# Variants of a nanobody designed against a TubC docking domain protein

The target was the TubC N-terminal docking domain-containing protein from Comamonadaceae.

Target sequence, possibly a single domain: MTPEAILADLILCGIEPSVTPDKTGIVVPAGKLTEAQRAAVLGHKPALIACILESARVTALLLEAAMRRCDERPDSDKARQDMREEILGTPPHLRPDLLDYFLSDPGSLK

Starting nanobody (VHH), numbered sequentially along the chain: QLQLVESGGGLVQAGGSLRLSCTASGSSHQAGWFRQGPGKEREFVASIILFTGIPYYADSVKGRFTISRDNAKNTLYLQMNSLKSEDTAVYYCAALERMGGRGRNTHWGKGTRVTVSS

Co-folded model of the target and the binder:
């Protein structure tokens, strides 16, 4: 499986992996992975670390883009919170595609 | 509470096709299919990001199965082609609850049985 598919599996199961501060390890909840999930994580560890770290960078850009659109429209505080929750509820490895979607929308261009 | 109802399971000959459906009582961020074969752990089959339509597949089904959705009907589909005996399982629909960022929960259907005869 690709690292993206591995993350989609885990996240849909309610398991959100993270990267250790030194960027060499992956943290998952103890006892929550199946044998297949554990094997997939261990077999793709460097690629998963890269994917998670890239998604963190992309998430910052995505939140900035979304909030900028809210600033350009007199949207309610609820609409801002809904947008933030939609973004943060998107699996981290899938947020680059969401960012591309927002950047392809002409509504934020001059 | 988000409720998921699967349908479309049944008995099919190897090489045949089935289409599974999962109807949800509300919206979600991501939905997908898992399956559990006899004596096995539940395993990932496919998922889809409901906003963008971007799909993900397990290697064992890539090229044979297609996940799709109809957001207007709150319905998720799994088109299964070129079925093999190892596809025999109970298939479960799963969805991540929308607007539950902190304490977000995965909701599971009761499953629909697929049997592939040789």
């Amino acid at each position: 499986m690709t690292p993206e598919a591995i993350l989609a599996d885990l996240i849909l199961c309610g398991i959100e992996p993270s990267v250790t501060p030194d960027k060499t390890g992956i943290v998952v909840p103890a006892g929550k992975l199946t044998e297949a999930q554990r094997a997939a994580v261990l077999g793709h560890k460097p690629a998963l670390i890269a994917c998670i770290l890239e998604s963190a960078r992309v998430t910052a850009l995505l939140l900035e883009a979304a909030m900028r659109r809210c600033d350009e429209r007199p949207d309610s505080d609820k609409a801002r919170q809904d947008m933030r929750e939609e973004i943060l509820g998107t699996p981290p490895h899938l947020r680059p595609d969401l960012l591309d979607y927002f950047l392809s929308d002409p509504g934020s261009l001059k | 509470q988000l409720q998921l109802v699967e349908s479309g399971g049944g008995l099919v000959q190897a090489g045949g096709s089935l289409r599974l459906s999962c109807t949800a009582s509300g919206s979600s961020h991501q939905a997908g299919w898992f399956r559990q074969g006899p004596g096995k752990e539940r395993e990932f089959v496919a998922s889809i990001i409901l906003f963008t339509g971007i799909p993900y597949y397990a290697d064992s089904v890539k090229g044979r199965f297609t996940i799709s959705r109809d957001n207007a009907k709150n319905t998720l589909y799994l088109q299964m082609n070129s079925l093999k005996s190892e596809d025999t399982a109970v298939y479960y629909c799963a969805a991540l609850e929308r607007m539950g960022g902190r304490g977000r929960n995965t909701h599971w259907g009761k499953g629909t049985r697929v049997t592939v005869s040789s």

All structures and outcomes were computed, so statements about binding describe predicted interfaces that no experiment has tested.

## 1. T52S and G103K

The first candidate, carrying T52S and G103K, was expected to be a stronger binder than the starting design. Binder T52 had only grazed target L98, and the smaller serine made no lasting contact. Position 103 did not engage the target as either glycine or lysine. Elsewhere, binder E41 came close to the like charge of target E35, so the contacts did not explain the gain. Both mutations were carried forward in the parent sequence.

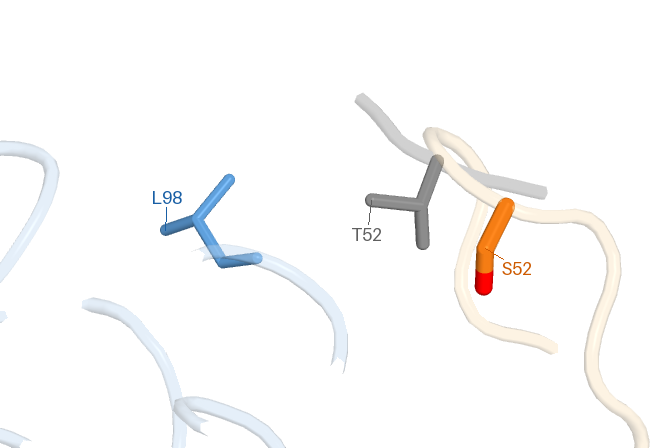
Binder mutation T52S beside target L98, with the old side chain in gray, the new one in orange and the target in blue. In every panel, a dashed line is a polar contact in that particular model; the text goes by what most predictions agree on, which may be fewer bonds.

## 2. Q30L and S47D

Combining Q30L with S47D was predicted to be severely damaging. Binder Q30 had rested against target A8 and L12, which S47 also brushed, and the candidate could not be placed reliably. A carboxylate beside this nonpolar helical patch may have been costly, although the loss of the glutamine amide could also have mattered.

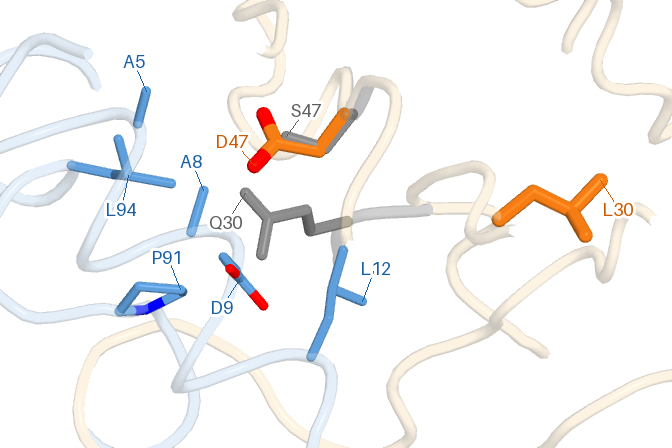
Q30L and S47D with target A8, D9, L12 and L94.

## 3. G100Y

G100Y alone was strongly disfavored by the calculation. The glycine had made only marginal contact with target E85, yet tyrosine left no dependable model of the complex. That contact did not account for so large a loss; the rigid aromatic ring may have suited this binder loop poorly.

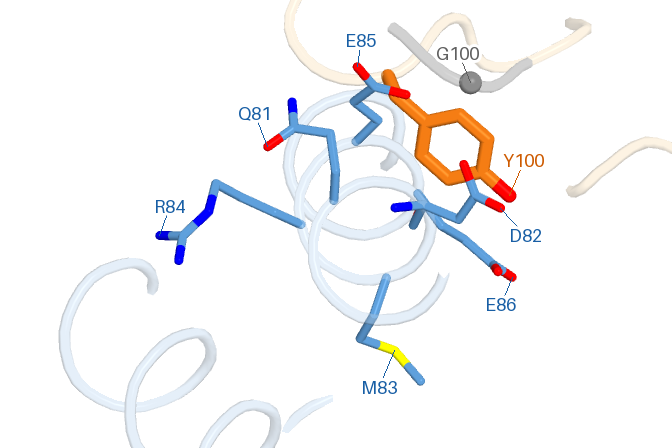
G100Y with target residues Q81 to E86.

## 4. I49L and A94I

The candidate with I49L and A94I was expected to be a much weaker binder. In the parent sequence, binder I49 lay against target L94, while binder A94 just reached target L12. No trustworthy binding geometry remained. Both mutations preserved hydrophobicity, suggesting a problem of shape or volume at one or both sites.

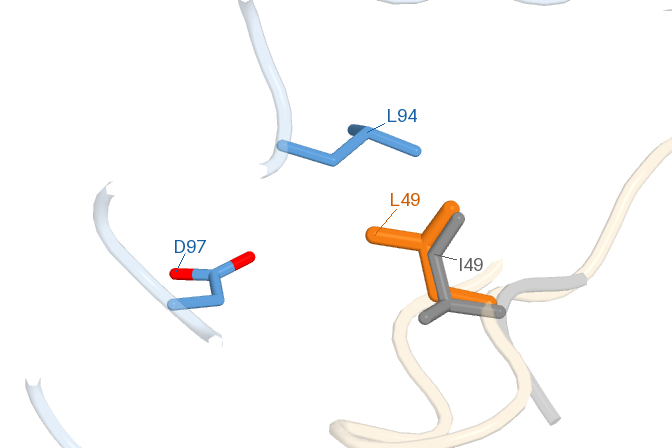
I49L with target L94 and D97.

## 5. G32Y and G101N

The calculation heavily disfavored G32Y together with G101N. Binder G32 had skimmed target L12, and G101 had formed a backbone hydrogen bond to target E85. The candidate had no well-defined position on the target. Tyrosine may have crowded L12, or asparagine may have altered the loop conformation behind the hydrogen bond.

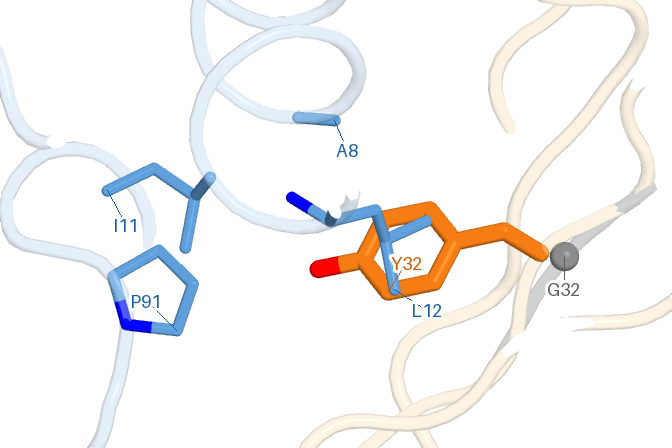
G32Y with target A8, I11, L12 and P91.

## 6. S47D and A95G

Pairing S47D with A95G was predicted to be highly damaging. Binder S47 had lightly touched target A8 and L12, and A95 had just reached L12, but the candidate gave no reliable complex. A second loss with S47D strengthened the suspicion that charge suited this patch poorly, although aspartate was never tested alone.

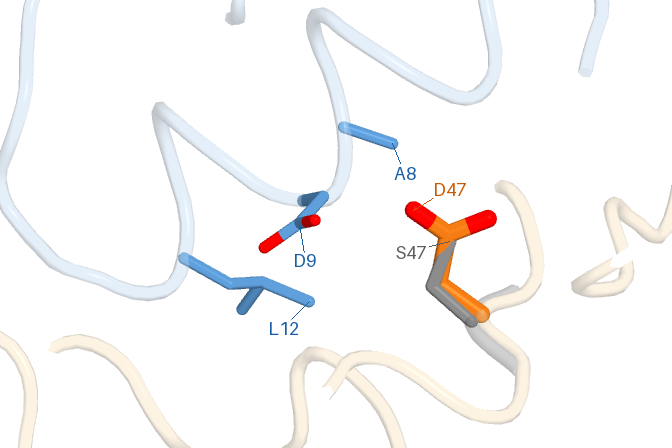
S47D with target A8, D9 and L12.

## 7. G32M and A95W

With G32M and A95W, the nanobody was expected to be a far weaker binder. Both original residues were small and sat at the edge of target L12. Their bulky replacements yielded no credible placement, plausibly because there was little spare room around that leucine or within the nanobody itself.

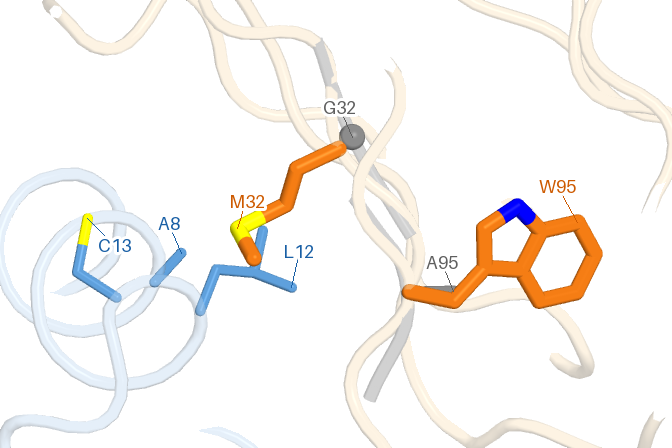
G32M and A95W with target A8, L12 and C13.

## 8. G32M and R102W

G32M combined with R102W was strongly disfavored by the calculation. Binder R102 had leaned on target L88, and G32 had bordered target L12; how the candidate would sit was uncertain. Crowding by methionine would fit both this result and the previous one, but an effect of the tryptophan could not be excluded.

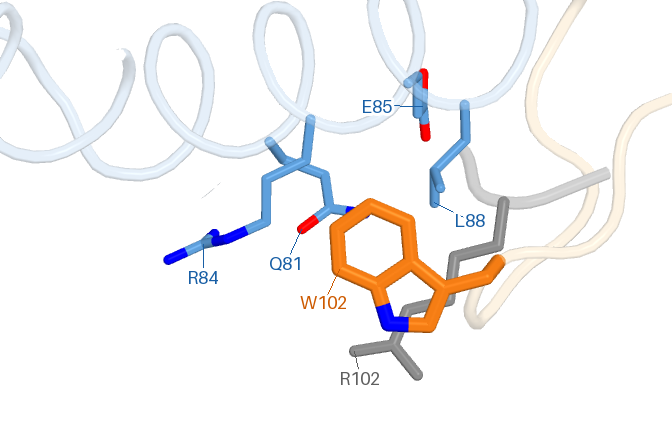
R102W with target Q81, R84, E85 and L88.

## 9. G100R and R104S

The mutations G100R and R104S were predicted to be tolerated, with no clear change, and the parent sequence was retained. Binder R104 had formed a salt bridge with target E16 and hydrogen bonds to the backbone of target L88 and G89, all of which serine gave up. Relief of repulsion between R104 and the nearby target R95 may have offset the loss.

At binder position 100, arginine lost the faint contact with target E85 and made no steady new one. Its acceptance suggested that neither size nor the loss of glycine alone explained the G100Y result.

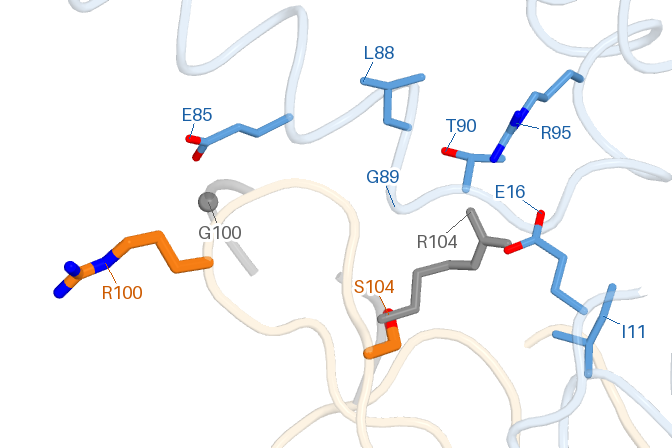
R104S and G100R with target E16, E85, L88, G89 and R95.

## 10. I54P and R104S

A candidate bearing I54P and R104S was expected to be a much weaker binder. Binder I54 had lain against target D97, while R104 had paired with target E16, and no dependable arrangement emerged without them. Because R104S had been tolerated in the preceding candidate, proline was the likelier cause, perhaps through its constraint on the backbone.

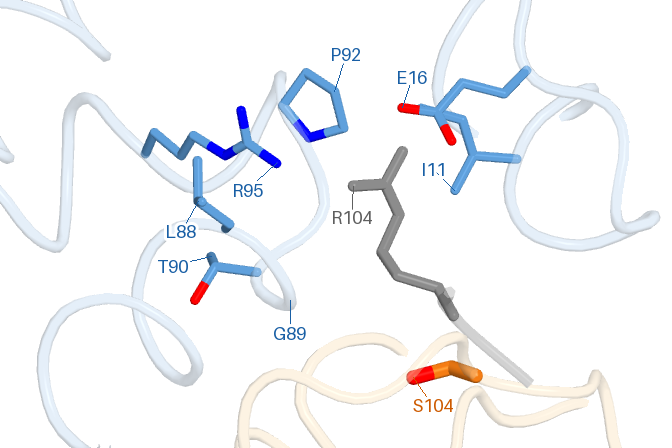
R104S with target E16, L88, G89 and R95.

## 11. Y56G

On its own, Y56G was predicted to be severely damaging. The binder tyrosine had spanned target E4, A5 and A8 on the N-terminal helix and L94 on another helix. With glycine, the nanobody could no longer be positioned with confidence, consistent with a need for a broad side chain to cover this surface.

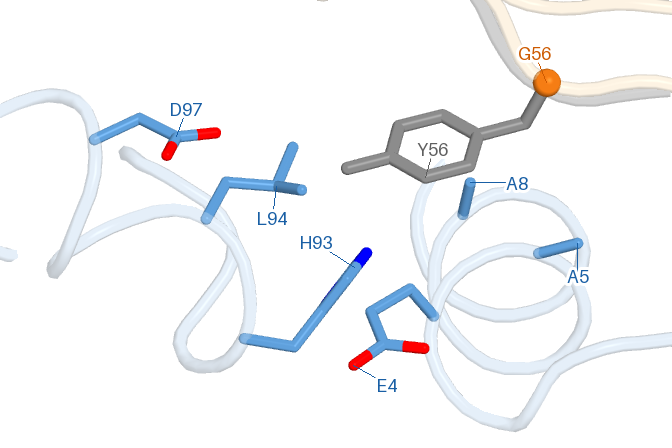
Y56G with target E4, A5, A8 and L94.

## 12. H29Y and F51R

H29Y and F51R were together favored by the calculation, and both entered the parent sequence. Binder H29 had contacted target G89, whereas the larger tyrosine lay across target T90, P91 and L94. Binder F51 had packed against target L98, while arginine only brushed L98 and Y101, although its charge may have suited the acidic residues nearby.

Elsewhere, binder Q30 and S52 gained hydrogen bonds to target H93 and D97, respectively, and binder R104 met target P91. The benefit could not be assigned to either mutation alone.

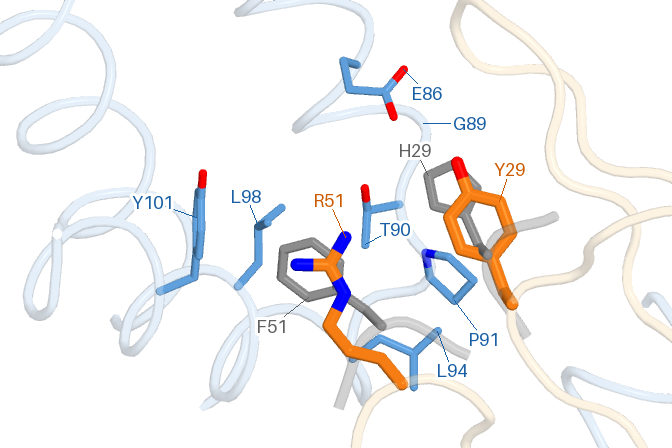
H29Y and F51R with target G89, T90, P91, L94, L98 and Y101.

## 13. Y29D and I54T

Introducing Y29D and I54T was predicted to be roughly neutral, and neither was kept. Aspartate lost the tyrosine's contacts with target T90, P91 and L94, while threonine grazed target D97 as isoleucine had. The salt bridge from binder R98 to target E86 disappeared, but so did the close approach of binder R104 to target R95. These changes may have balanced, and the ring at position 29 appeared dispensable.

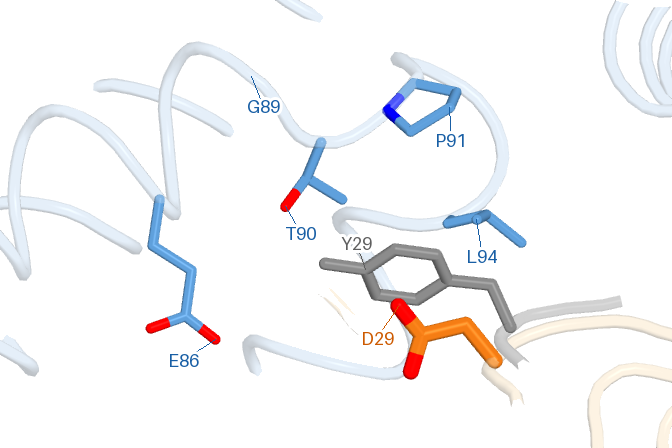
Y29D with target E86, T90, P91 and L94.

## 14. G32L and L96I

The calculation strongly disfavored the combination of G32L and L96I. Binder G32 had been just within reach of target L12, and L96 had rested on target P91. No reliable complex was obtained. Every enlargement of G32 had accompanied a large loss, pointing to limited space, although the different branching of isoleucine may also have contributed here.

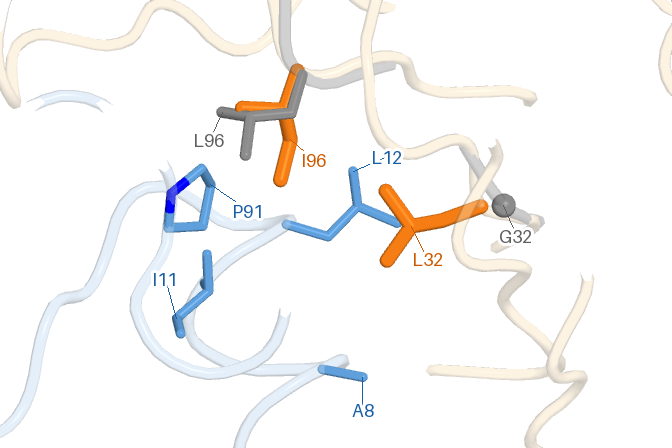
L96I and G32L with target A8, I11, L12 and P91.

## 15. Y29I and S47W

Y29I with S47W was expected to give a far weaker binder. Binder Y29 had covered target T90, P91 and L94, and S47 had bordered target A8 and L12; the candidate's placement was unresolved. Since position 29 had accepted aspartate, suspicion fell mainly on the tryptophan, which may have overfilled the space beside the target helix.

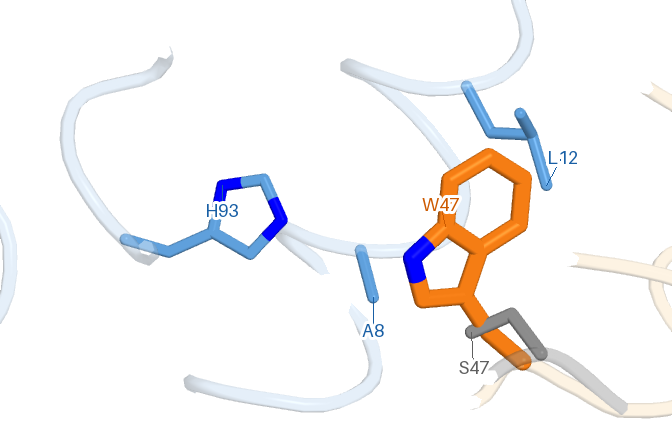
S47W with target A8, L12 and H93.

## 16. A94F and T106I

Together, A94F and T106I were predicted to be highly damaging. Binder A94 and T106 had both fitted against target L12, with T106 also hydrogen bonding to its backbone. The candidate yielded no convincing bound structure. Phenylalanine added considerable bulk and isoleucine lacked the threonine hydroxyl, so either could have disturbed the fit.

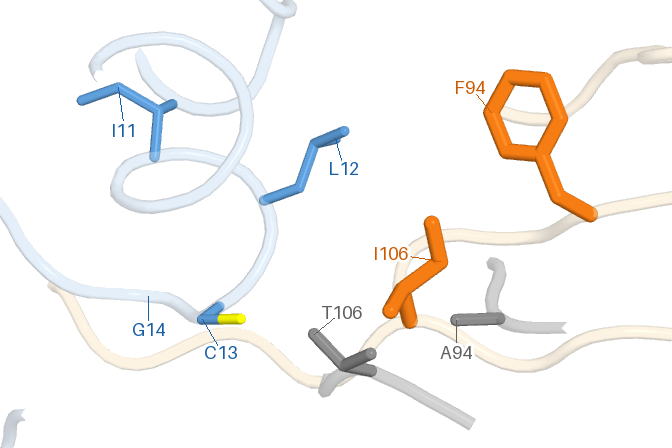
T106I and A94F with target I11, L12, C13 and G14.

## 17. R102G

The single mutation R102G was predicted to be advantageous and was carried forward. The arginine had packed against target L88, whereas glycine only skimmed target E85, E86 and G89. Binder Q30 gained contact with target L94, and binder F34 with target D9. Meanwhile, binder Y56, A94 and L96 lost their packing against target A8, L12 and P91, respectively. This mixed exchange did not clearly explain the gain, though glycine may have let the loop settle more comfortably.

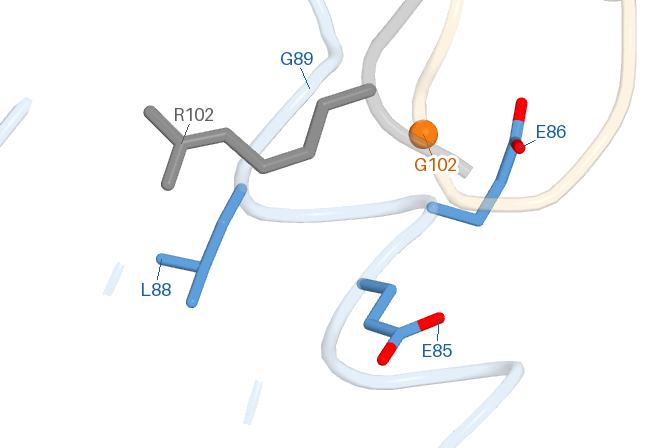
R102G with target E85, E86, L88 and G89.

## Final design and target preferences

The best design overall combined H29Y, F51R, T52S, R102G and G103K. It had a confidently modelled interface and was expected to be a much stronger binder than the starting nanobody.

Final sequence: QLQLVESGGGLVQAGGSLRLSCTASGSSYQAGWFRQGPGKEREFVASIILRSGIPYYADSVKGRFTISRDNAKNTLYLQMNSLKSEDTAVYYCAALERMGGGKRNTHWGKGTRVTVSS

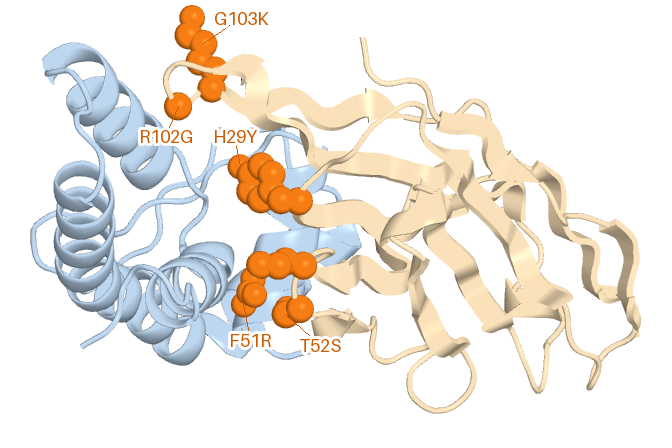
The whole final complex, with the target in pale blue, the binder in pale orange and side chains that differ from the start as orange spheres.

The predictions favored aromatic cover for the target's N-terminal region: binder Y56 on E4 and A5, F44 on M1 and D9, F34 on D9, L12 and C13, and W108 on C13. Of these, only Y56 was tested. Binder Q30 and T106 combined packing on target L12 with hydrogen bonding, while the aliphatic I49 met target L94.

Polar residues completed the modelled interface. Binder R51 formed salt bridges with target D97 and D100, and S52 hydrogen bonded to D97. Binder R98 and R104 paired with target E86 and E16, although each pairing was lost in a tolerated candidate.

The calculations also favored glycine over arginine at binder position 102, and keeping small, uncharged residues at 32, 47, 94 and 95 around target L12. They argued against removing the Y56 ring or placing tyrosine at 100 and, on the evidence of paired mutations only, against proline at 54, aspartate at 47 and added bulk beside target L12.